# Fitting a minibinder to Gll1679

The site on the bacterial protein Gll1679 poses a mixed chemical problem. Leucines and a tryptophan form a greasy patch among charged side chains, so a binder must cover nonpolar surface while accommodating groups that are costly to pull away from water.

Target sequence: MSSFVLDCSIAICWCIEDEATPQTDALLERLRDEGAIVPPLWYFELGNVLLQAERRGRLNAAQVSARLGLIAELPISSDEGRAARALHETLLLARGEKLTLYDAAYLELAMRRALPIATKDSALRAAALRVGVDVLPP

Starting binder, 68 residues: DRPKRIAEAVARLSDEELEALVRREDRLRAFARGLDPVDRFFVLLFLVFAVEELERRRRRRRRRRRRR

Backbone model:
């Protein structure tokens, strides 16, 4: 049972006090009720966002580890076994919507599963609306 | 905004209250294992913020001593 595709930009809002908003908080309640699904690349993107925060001095290493541990408790599942089969469609989508391949992977997953996508990225939000994928927060 | 409110609540705790909370870390983590994943997330977030606040206060005390 899954309810939305989760971009890591939203998950970051849940564990960094300066990033949180009432709208991103509401998505955490939806996550509790319905879970979320991510492409496998999501974990590397999450790691990279936190690593860059460490390199910029926003977080130290212990704080990064703590945030990884917190997010690991959440009911997030990976779209396992589908990435290789989805690659051709993902590439076509990246070309057609002028997205990075990584952003297109989120959108392809949302389209294939008929799910909304939760993201703060303006380019991904705009592409989602063009292809008929609902965007969270609205 | 719950993460911000948690951070604010932690900031208002006394040193003694923070120390007592951190001493009970293992019990709080054990308690949290019985909760649904999102409630567990927020209990652990509170604990993470408490540990970080106590460390911040300890660093400030060390800096003041060195300046004297």
């Amino acid at each position: 049972m899954s309810s939305f595709v989760l971009d890591c930009s939203i998950a970051i809002c849940w564990c960094i006090e300066d990033e949180a908003t009432p709208q991103t908080d509401a998505l955490l309640e939806r996550l509790r009720d319905e879970g979320a699904i991510v492409p496998p690349l999501w974990y590397f993107e999450l790691g990279n966002v936190l690593l860059q925060a460490e390199r910029r001095g926003r977080l130290n290493a212990a704080q990064v580890s703590a945030r990884l541990g917190l997010i690991a408790e959440l009911p997030i599942s990976s779209d396992e076994g589908r990435a290789a089969r989805a690659l051709h469609e993902t590439l076509l989508l990246a070309r057609g919507e002028k997205l990075t391949l990584y952003d297109a992977a989120y959108l392809e997953l949302a389209m294939r599963r008929a799910l909304p996508i939760a993201t703060k990225d303006s380019a991904l939000r705009a592409a989602a609306l063009r292809v008929g994928v609902d965007v969270l927060p609205p | 905004d719950r993460p911000k409110r948690i951070a604010e609540a932690v900031a208002r705790l006394s040193d003694e209250e923070l120390e007592a909370l951190v001493r009970r870390e293992d019990r709080l983590r054990a308690f949290a294992r019985g909760l649904d994943p999102v409630d567990r997330f927020f209990v652990l977030l509170f604990l993470v913020f408490a540990v970080e606040e106590l460390e911040r206060r300890r660093r400030r005390r060390r800096r003041r001593r060195r300046r004297r």

The binder meets the site mainly through helix 3 and the start of helix 1. Every structure and binding change here comes from computation rather than measurement. Each round makes one or more swaps in the parent sequence, the best design so far. Target residues are always labelled as such; all others belong to the binder.

## Round 1: R40→H

R40, on helix 3, forms a salt bridge with target E73. The R40→H variant shows greatly reduced predicted binding and is dropped. No reliable complex emerges. Histidine is shorter than arginine and mostly neutral, so it probably cannot maintain the charge pair.

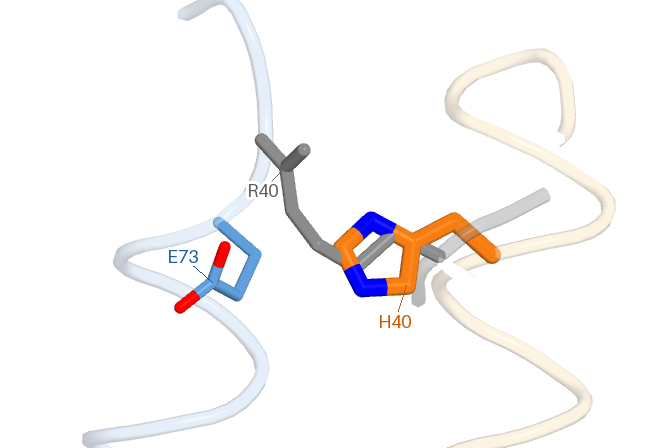
R40→H beside target E73, with the old side chain gray, the new one orange and the target blue. The close-ups each come from a single predicted structure, whose polar contacts are dashed; the text goes by what most predictions agree on, which may be fewer bonds.

## Round 2: F41→Y and F42→Y

On helix 3, F41 lies against target W14, L28, L70 and L74, while F42 touches target L28. The predicted effect on binding is favorable, and both swaps enter the parent sequence.

The rings keep their partners, and Y41 adds hydrogen bonds to the backbone of target W14 and C15. Elsewhere, P3 reaches target E17, and R40 bonds to the backbone of target E73. Tyrosine plausibly adds a polar anchor without sacrificing aromatic packing, though neither swap can be credited alone.

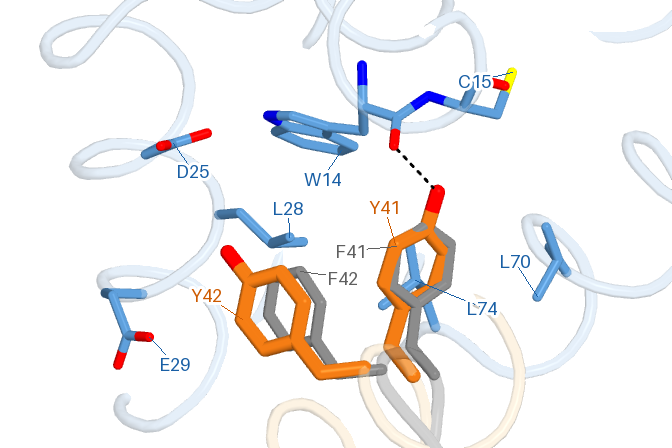
F41→Y and F42→Y among target W14, C15, L28, E29, L70 and L74.

## Round 3: P3→W and V48→I

P3, on helix 1, touches target E17 and A20; V48, on helix 3, touches target A66 and L70. They become tryptophan and isoleucine. The computed outcome is a decline in binding, so the parent sequence stands.

W3 spreads onto target W14, C15 and I16, I48 keeps the same partners, and Y41 loses its bond to target C15. Touching more residues need not mean fitting better: either larger side chain may disturb the seating.

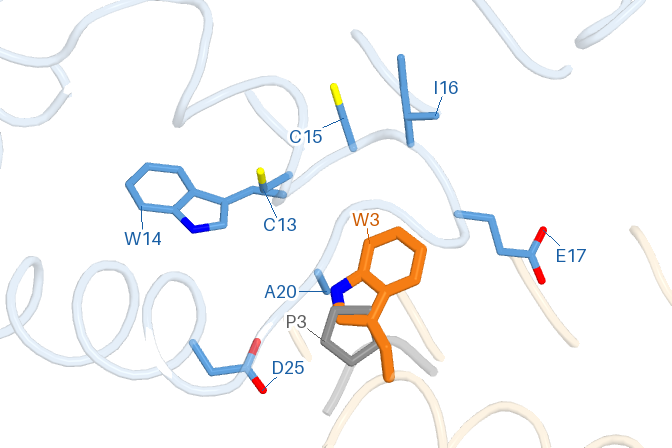
P3→W with target W14, C15, I16, E17 and A20.

## Round 4: E52→D

E52, farther along helix 3, rests against target Q63 and pairs with target R67. Following E52→D, the modelled complex is much less stable, and glutamate stays.

D52 keeps the salt bridge and hydrogen-bonds to target Q63, but the binder shifts. Despite new contacts elsewhere, R2 loses target D25, and P3 loses target E17 and A20. Holding the bridge with a shorter side chain may pull helix 1 out of place.

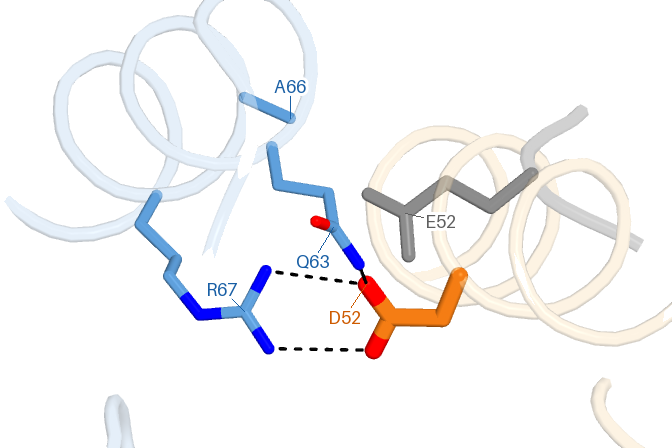
E52→D beside target Q63, A66 and R67.

## Round 5: V38→Y, L44→H and F49→R

Along helix 3, V38 contacts target L28, E29, L31 and R32, L44 meets target E73, and F49 meets target E17. Against the parent sequence, the variant's predicted binding is judged far worse, and it is discarded. Its position on the target is uncertain. Crowding at 38 or lost nonpolar surface at 44 and 49 could be responsible.

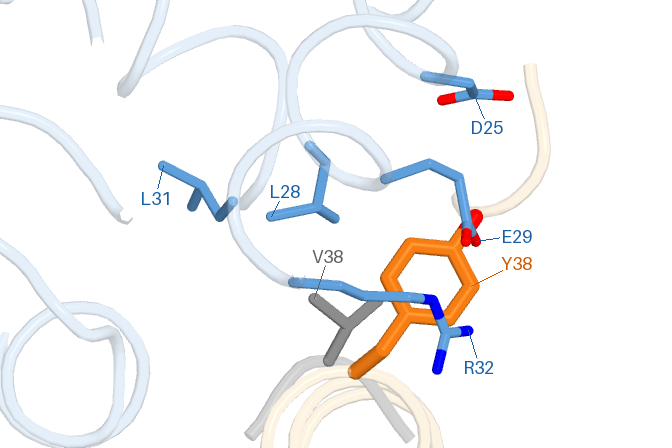
V38→Y overlaid on the parent's pose, with target L28, E29, L31 and R32.

## Round 6: Y42→G and E52→S

Y42 covers target L28, and E52 engages target Q63 and R67. Under these swaps, expected affinity goes down sharply, and neither is kept. No dependable binding arrangement is found. Glycine removes the ring and tends to weaken helices, while serine cannot form a salt bridge; either loss might suffice.

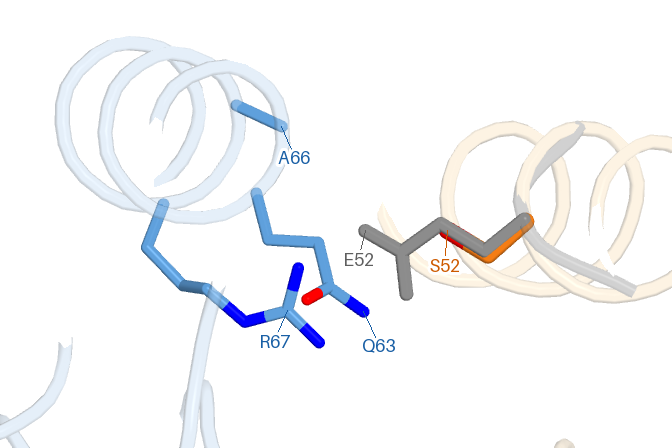
E52→S overlaid on the parent's pose, with target Q63, A66 and R67.

## Round 7: D39→F

D39, early in helix 3, pairs with target R32. The D39→F variant shows much weaker modelled binding and is set aside. It cannot be placed with confidence. The likely cost is trading the arginine's charge partner for a bulky, neutral ring.

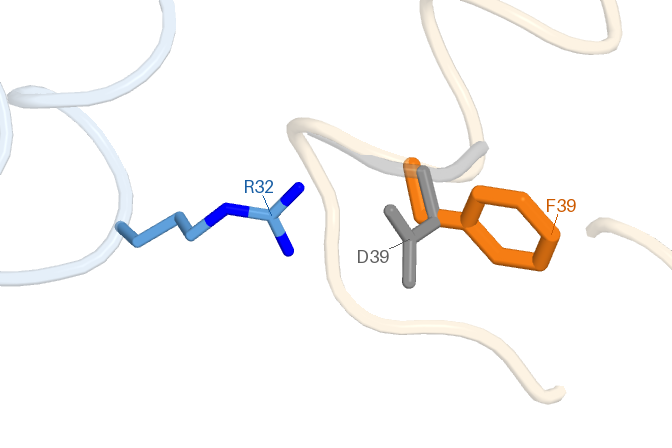
D39→F overlaid on the parent's pose, with target R32.

## Round 8: L45→V

L45, on helix 3, sits against target L70. The prediction for L45→V is strongly unfavorable, so leucine remains. V45 still touches target L70, so the contacts do not explain the result. Valine's shorter reach or lower preference for helices may contribute.

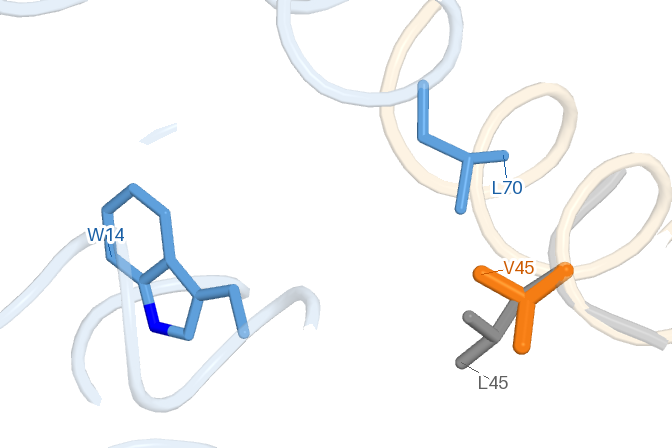
L45→V beside target W14 and L70.

## Round 9: D1→Y and V38→E

At the binder's tip, D1 touches target A20 and makes a backbone hydrogen bond with target D25. V38 lies against target L28, E29, L31 and R32. They become tyrosine and glutamate, and the outcome is a steep decline in predicted binding. Neither is retained.

No trustworthy structure results. Glutamate may sit poorly near the target's leucines and target E29, though Y1 could also be at fault.

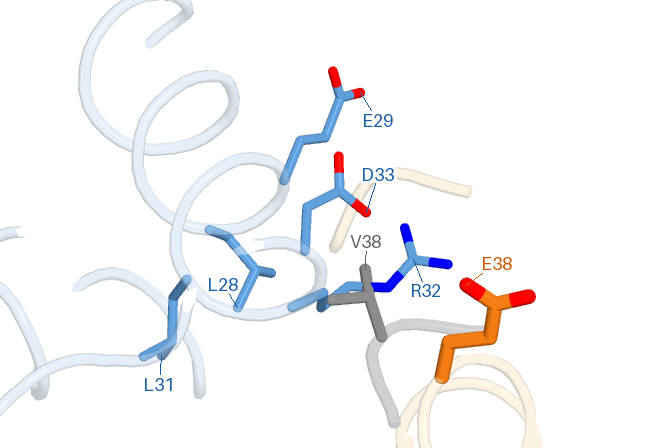
V38→E among target L28, E29, L31, R32 and D33.

## Round 10: P3→V

P3 rests on target E17 and A20. Following P3→V, the complex is predicted to be more stable, and V3 joins Y41 and Y42 in the parent sequence.

Valine keeps those contacts, reaches target W14 and makes a backbone hydrogen bond to target D25. K4 now touches target A20 and bonds to its backbone, and Y42 bonds to target E29, although V38 leaves target L28. Proline has no backbone NH to donate, so restoring that group with a compact nonpolar side chain probably explains the gain.

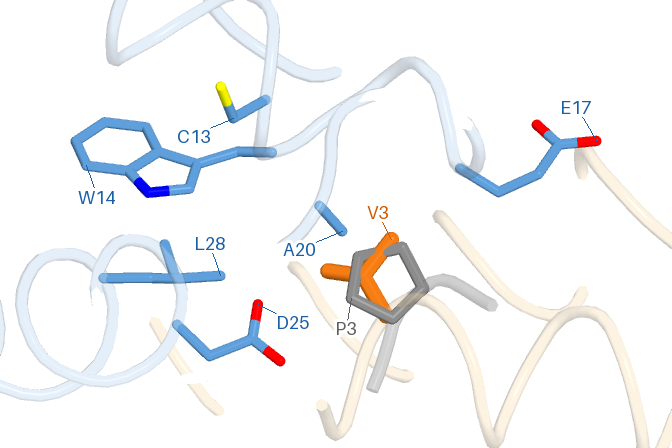
P3→V with target W14, E17, A20 and D25.

## Round 11: V48→Y

V48 nestles against target A66 and L70. Compared with the parent sequence, V48→Y is judged far worse in computed binding and is dropped. The binder finds no convincing placement, perhaps because a large ring cannot fit where the helices approach closely.

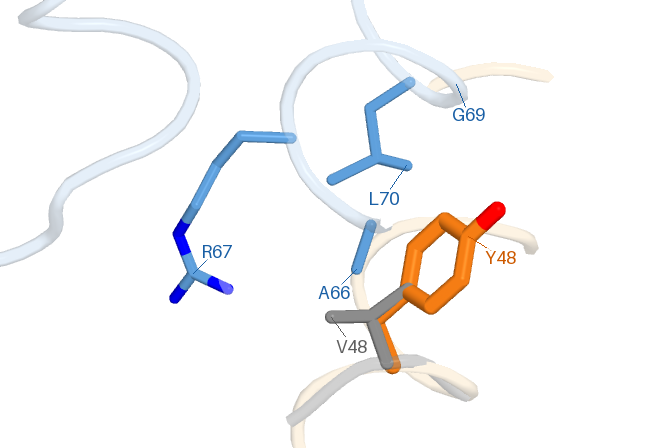
V48→Y overlaid on the parent's pose, with target A66, R67, G69 and L70.

## Round 12: V3→L, Y41→K and F49→Y

V3 contacts target W14, E17, A20 and D25. Y41 covers the greasy patch and bonds to the backbone of target W14, while F49 touches target E17. Under these swaps, predicted affinity falls steeply, and the parent sequence is unchanged.

The new contacts cannot be established. Putting lysine's charge among the target's leucines is a plausible cause, but the other swaps cannot be excluded.

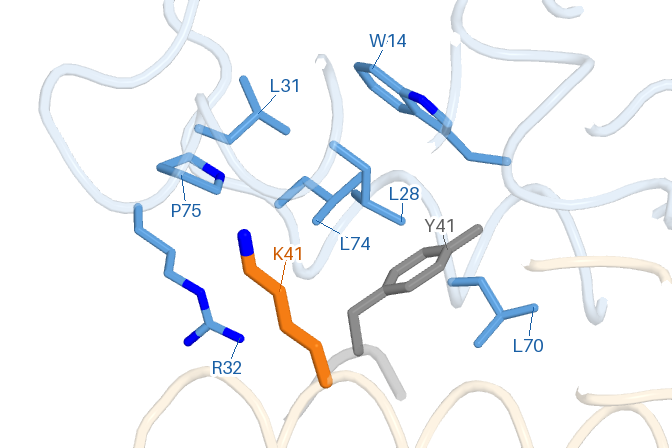
Y41→K overlaid on the parent's pose, with target W14, L28, L70 and L74.

## Round 13: E52→Y

E52 still lies along target Q63 and bridges to target R67. The E52→Y variant shows far poorer predicted binding and is rejected. No reliable pose is obtained. Together with the aspartate result, this suggests that position 52 needs both glutamate's charge and its length.

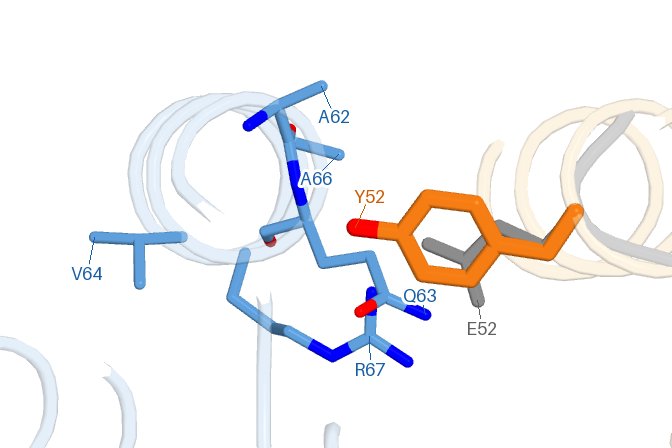
E52→Y overlaid on the parent's pose, with target Q63, A66 and R67.

## Round 14: A7→V and L45→F

A7, on helix 1, touches target E17, and L45 touches target L70. The modelled effect of the pair is strongly unfavorable, and neither carries forward.

Both positions keep their partners, but V3 loses target W14 while gaining packing against target D25. K4 loses its packing against target A20, and V38 leaves target L31. Added bulk at either position may loosen the fit elsewhere.

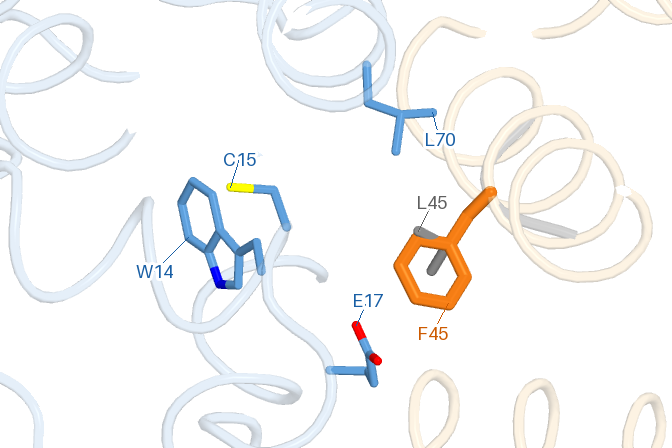
L45→F beside target W14, C15, E17 and L70.

## Round 15: A7→R and R40→Y

A7 contacts target E17, while R40 holds target E73 by both side chain and backbone. They become arginine and tyrosine. The computed outcome is a large decline in binding, so the parent sequence stays.

The binding geometry is unresolved. Losing the salt bridge at 40 would echo round 1, though arginine may also be too large for position 7.

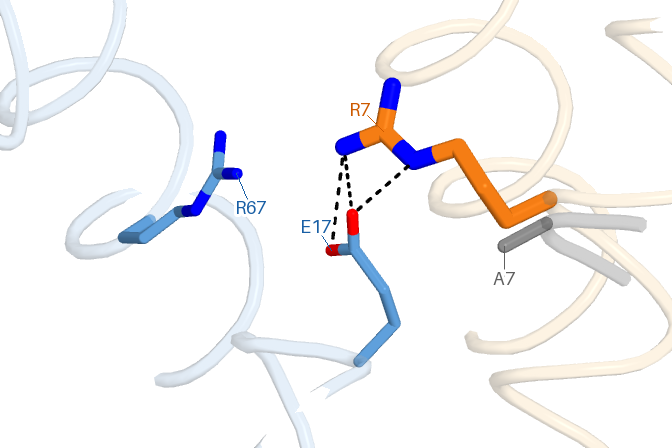
A7→R with target E17 and R67.

## Round 16: R2→K, K4→M and L44→F

R2 makes a backbone hydrogen bond with target D25 and lies near the like charge of target R32. K4 engages target A20, and L44 leans on target E73. Following these swaps, the complex is expected to be much less stable, and none is kept. Without a credible structure, disruption of helix 1 cannot be distinguished from crowding at 44.

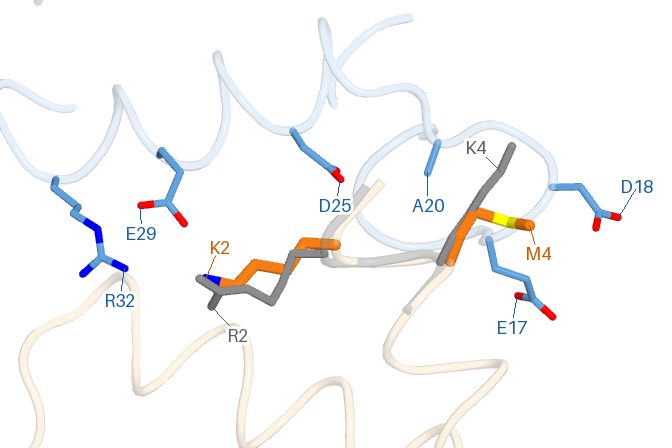
R2→K and K4→M overlaid on the parent's pose, with target E17, A20, D25, E29 and R32.

## Round 17: D1→E, L44→I and F49→P

D1 has a backbone hydrogen bond with target D25, but their negative charges sit close together. L44 touches target E73, and F49 touches target E17. Against the parent sequence, modelled binding is judged far worse, and the variant is discarded.

No clear docking arrangement appears. Proline may break helix 3, although its effect is not isolated here.

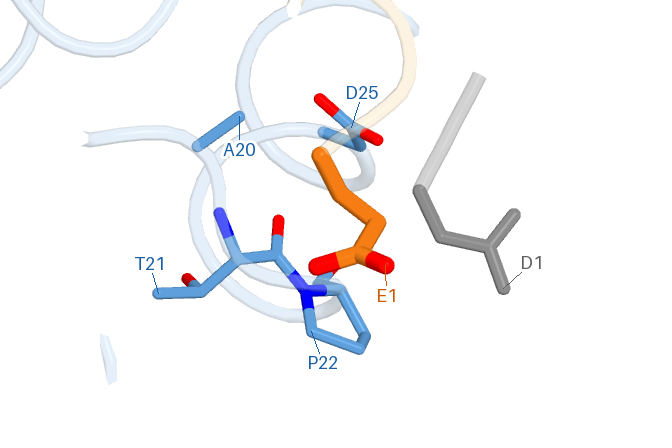
D1→E overlaid on the parent's pose, with target A20, T21, P22 and D25.

## Round 18: D1→S, A11→R and V38→I

D1 remains beside target D25, A11 on helix 1 has no steady partner, and V38 touches target L31 and R32. Under these swaps, predicted affinity goes up, and all three enter the parent sequence.

S1 hydrogen-bonds to target D25 and rests on target A20 and T21. R11 forms a salt bridge with target E17, which V3 and F49 no longer touch. I38 extends its packing to target P75. Relieved repulsion, a new charge pair and fuller packing could each help; their shares are unknown.

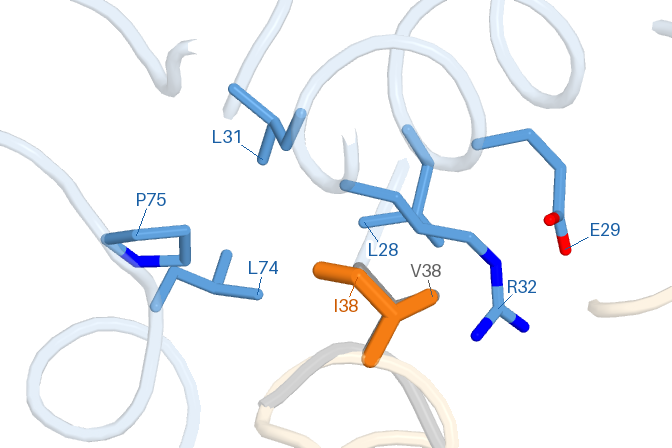
V38→I among target L28, L31, R32 and P75.

## Round 19: V3→S and D39→T

V3 touches target W14 and A20 and makes a backbone bond to target D25, while D39 pairs with target R32. The variant shows reduced predicted binding and is not adopted.

S3 only grazes target E17 and A20, T39 scarcely reaches target R32, and S1 loses its bond to target D25. Gains by I38, with target L28 and E29, and by Y41, with target C15, apparently cannot offset the lost packing and charge pairing.

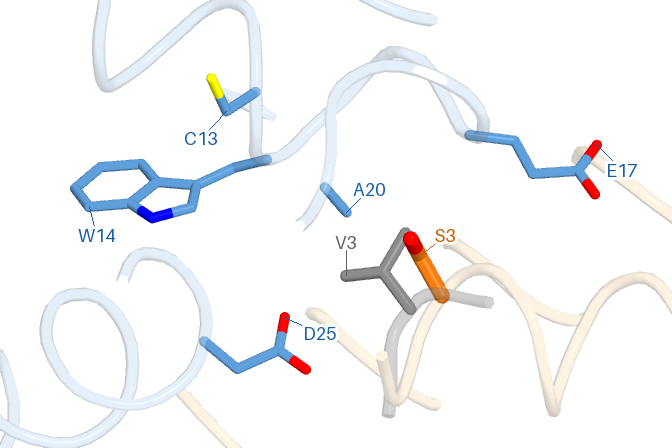
V3→S with target W14, E17, A20 and D25.

## What this target wants

The best design comes from round 18 and is predicted to bind far better than the start. It carries D1→S, P3→V, A11→R, V38→I, F41→Y and F42→Y.

Final sequence: SRVKRIAEAVRRLSDEELEALVRREDRLRAFARGLDPIDRYYVLLFLVFAVEELERRRRRRRRRRRRR

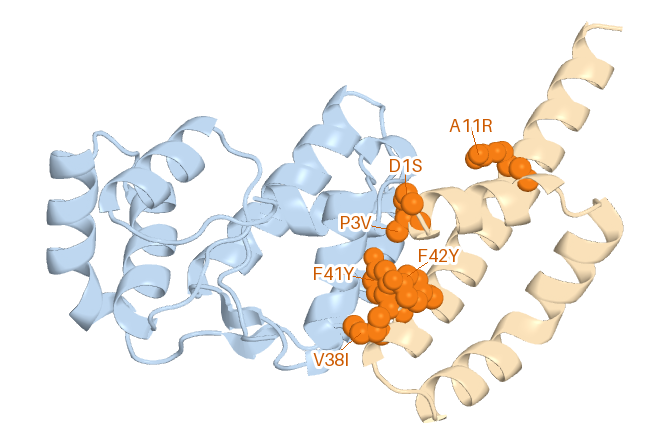
The final complex, with the target pale blue, the binder pale orange and side chains that differ from the start as orange spheres.

The predictions favor a closely fitted, largely nonpolar face on helix 3. Tyrosines at 41 and 42 cover the greasy patch while bonding to the backbone of target W14 and to target E29. Leucine at 45 and valine at 48 suit the surface around target L70, and a branched nonpolar residue suits 38.

Around that core, they favor complementary charges with enough reach: D39 for target R32, R40 for target E73 and E52 for target R67. On helix 1, position 3 does best with a compact nonpolar side chain and a free backbone NH. A small, neutral polar residue at 1 and arginine at 11 are supported only in combination with I38.

The predictions disfavor removing the helix 3 salt bridges, shortening 45 or 52, and placing a large ring at 48. More tentatively, because the evidence comes from combined swaps, they argue against charge at 38 or 41 and against glycine or proline in the middle of helix 3.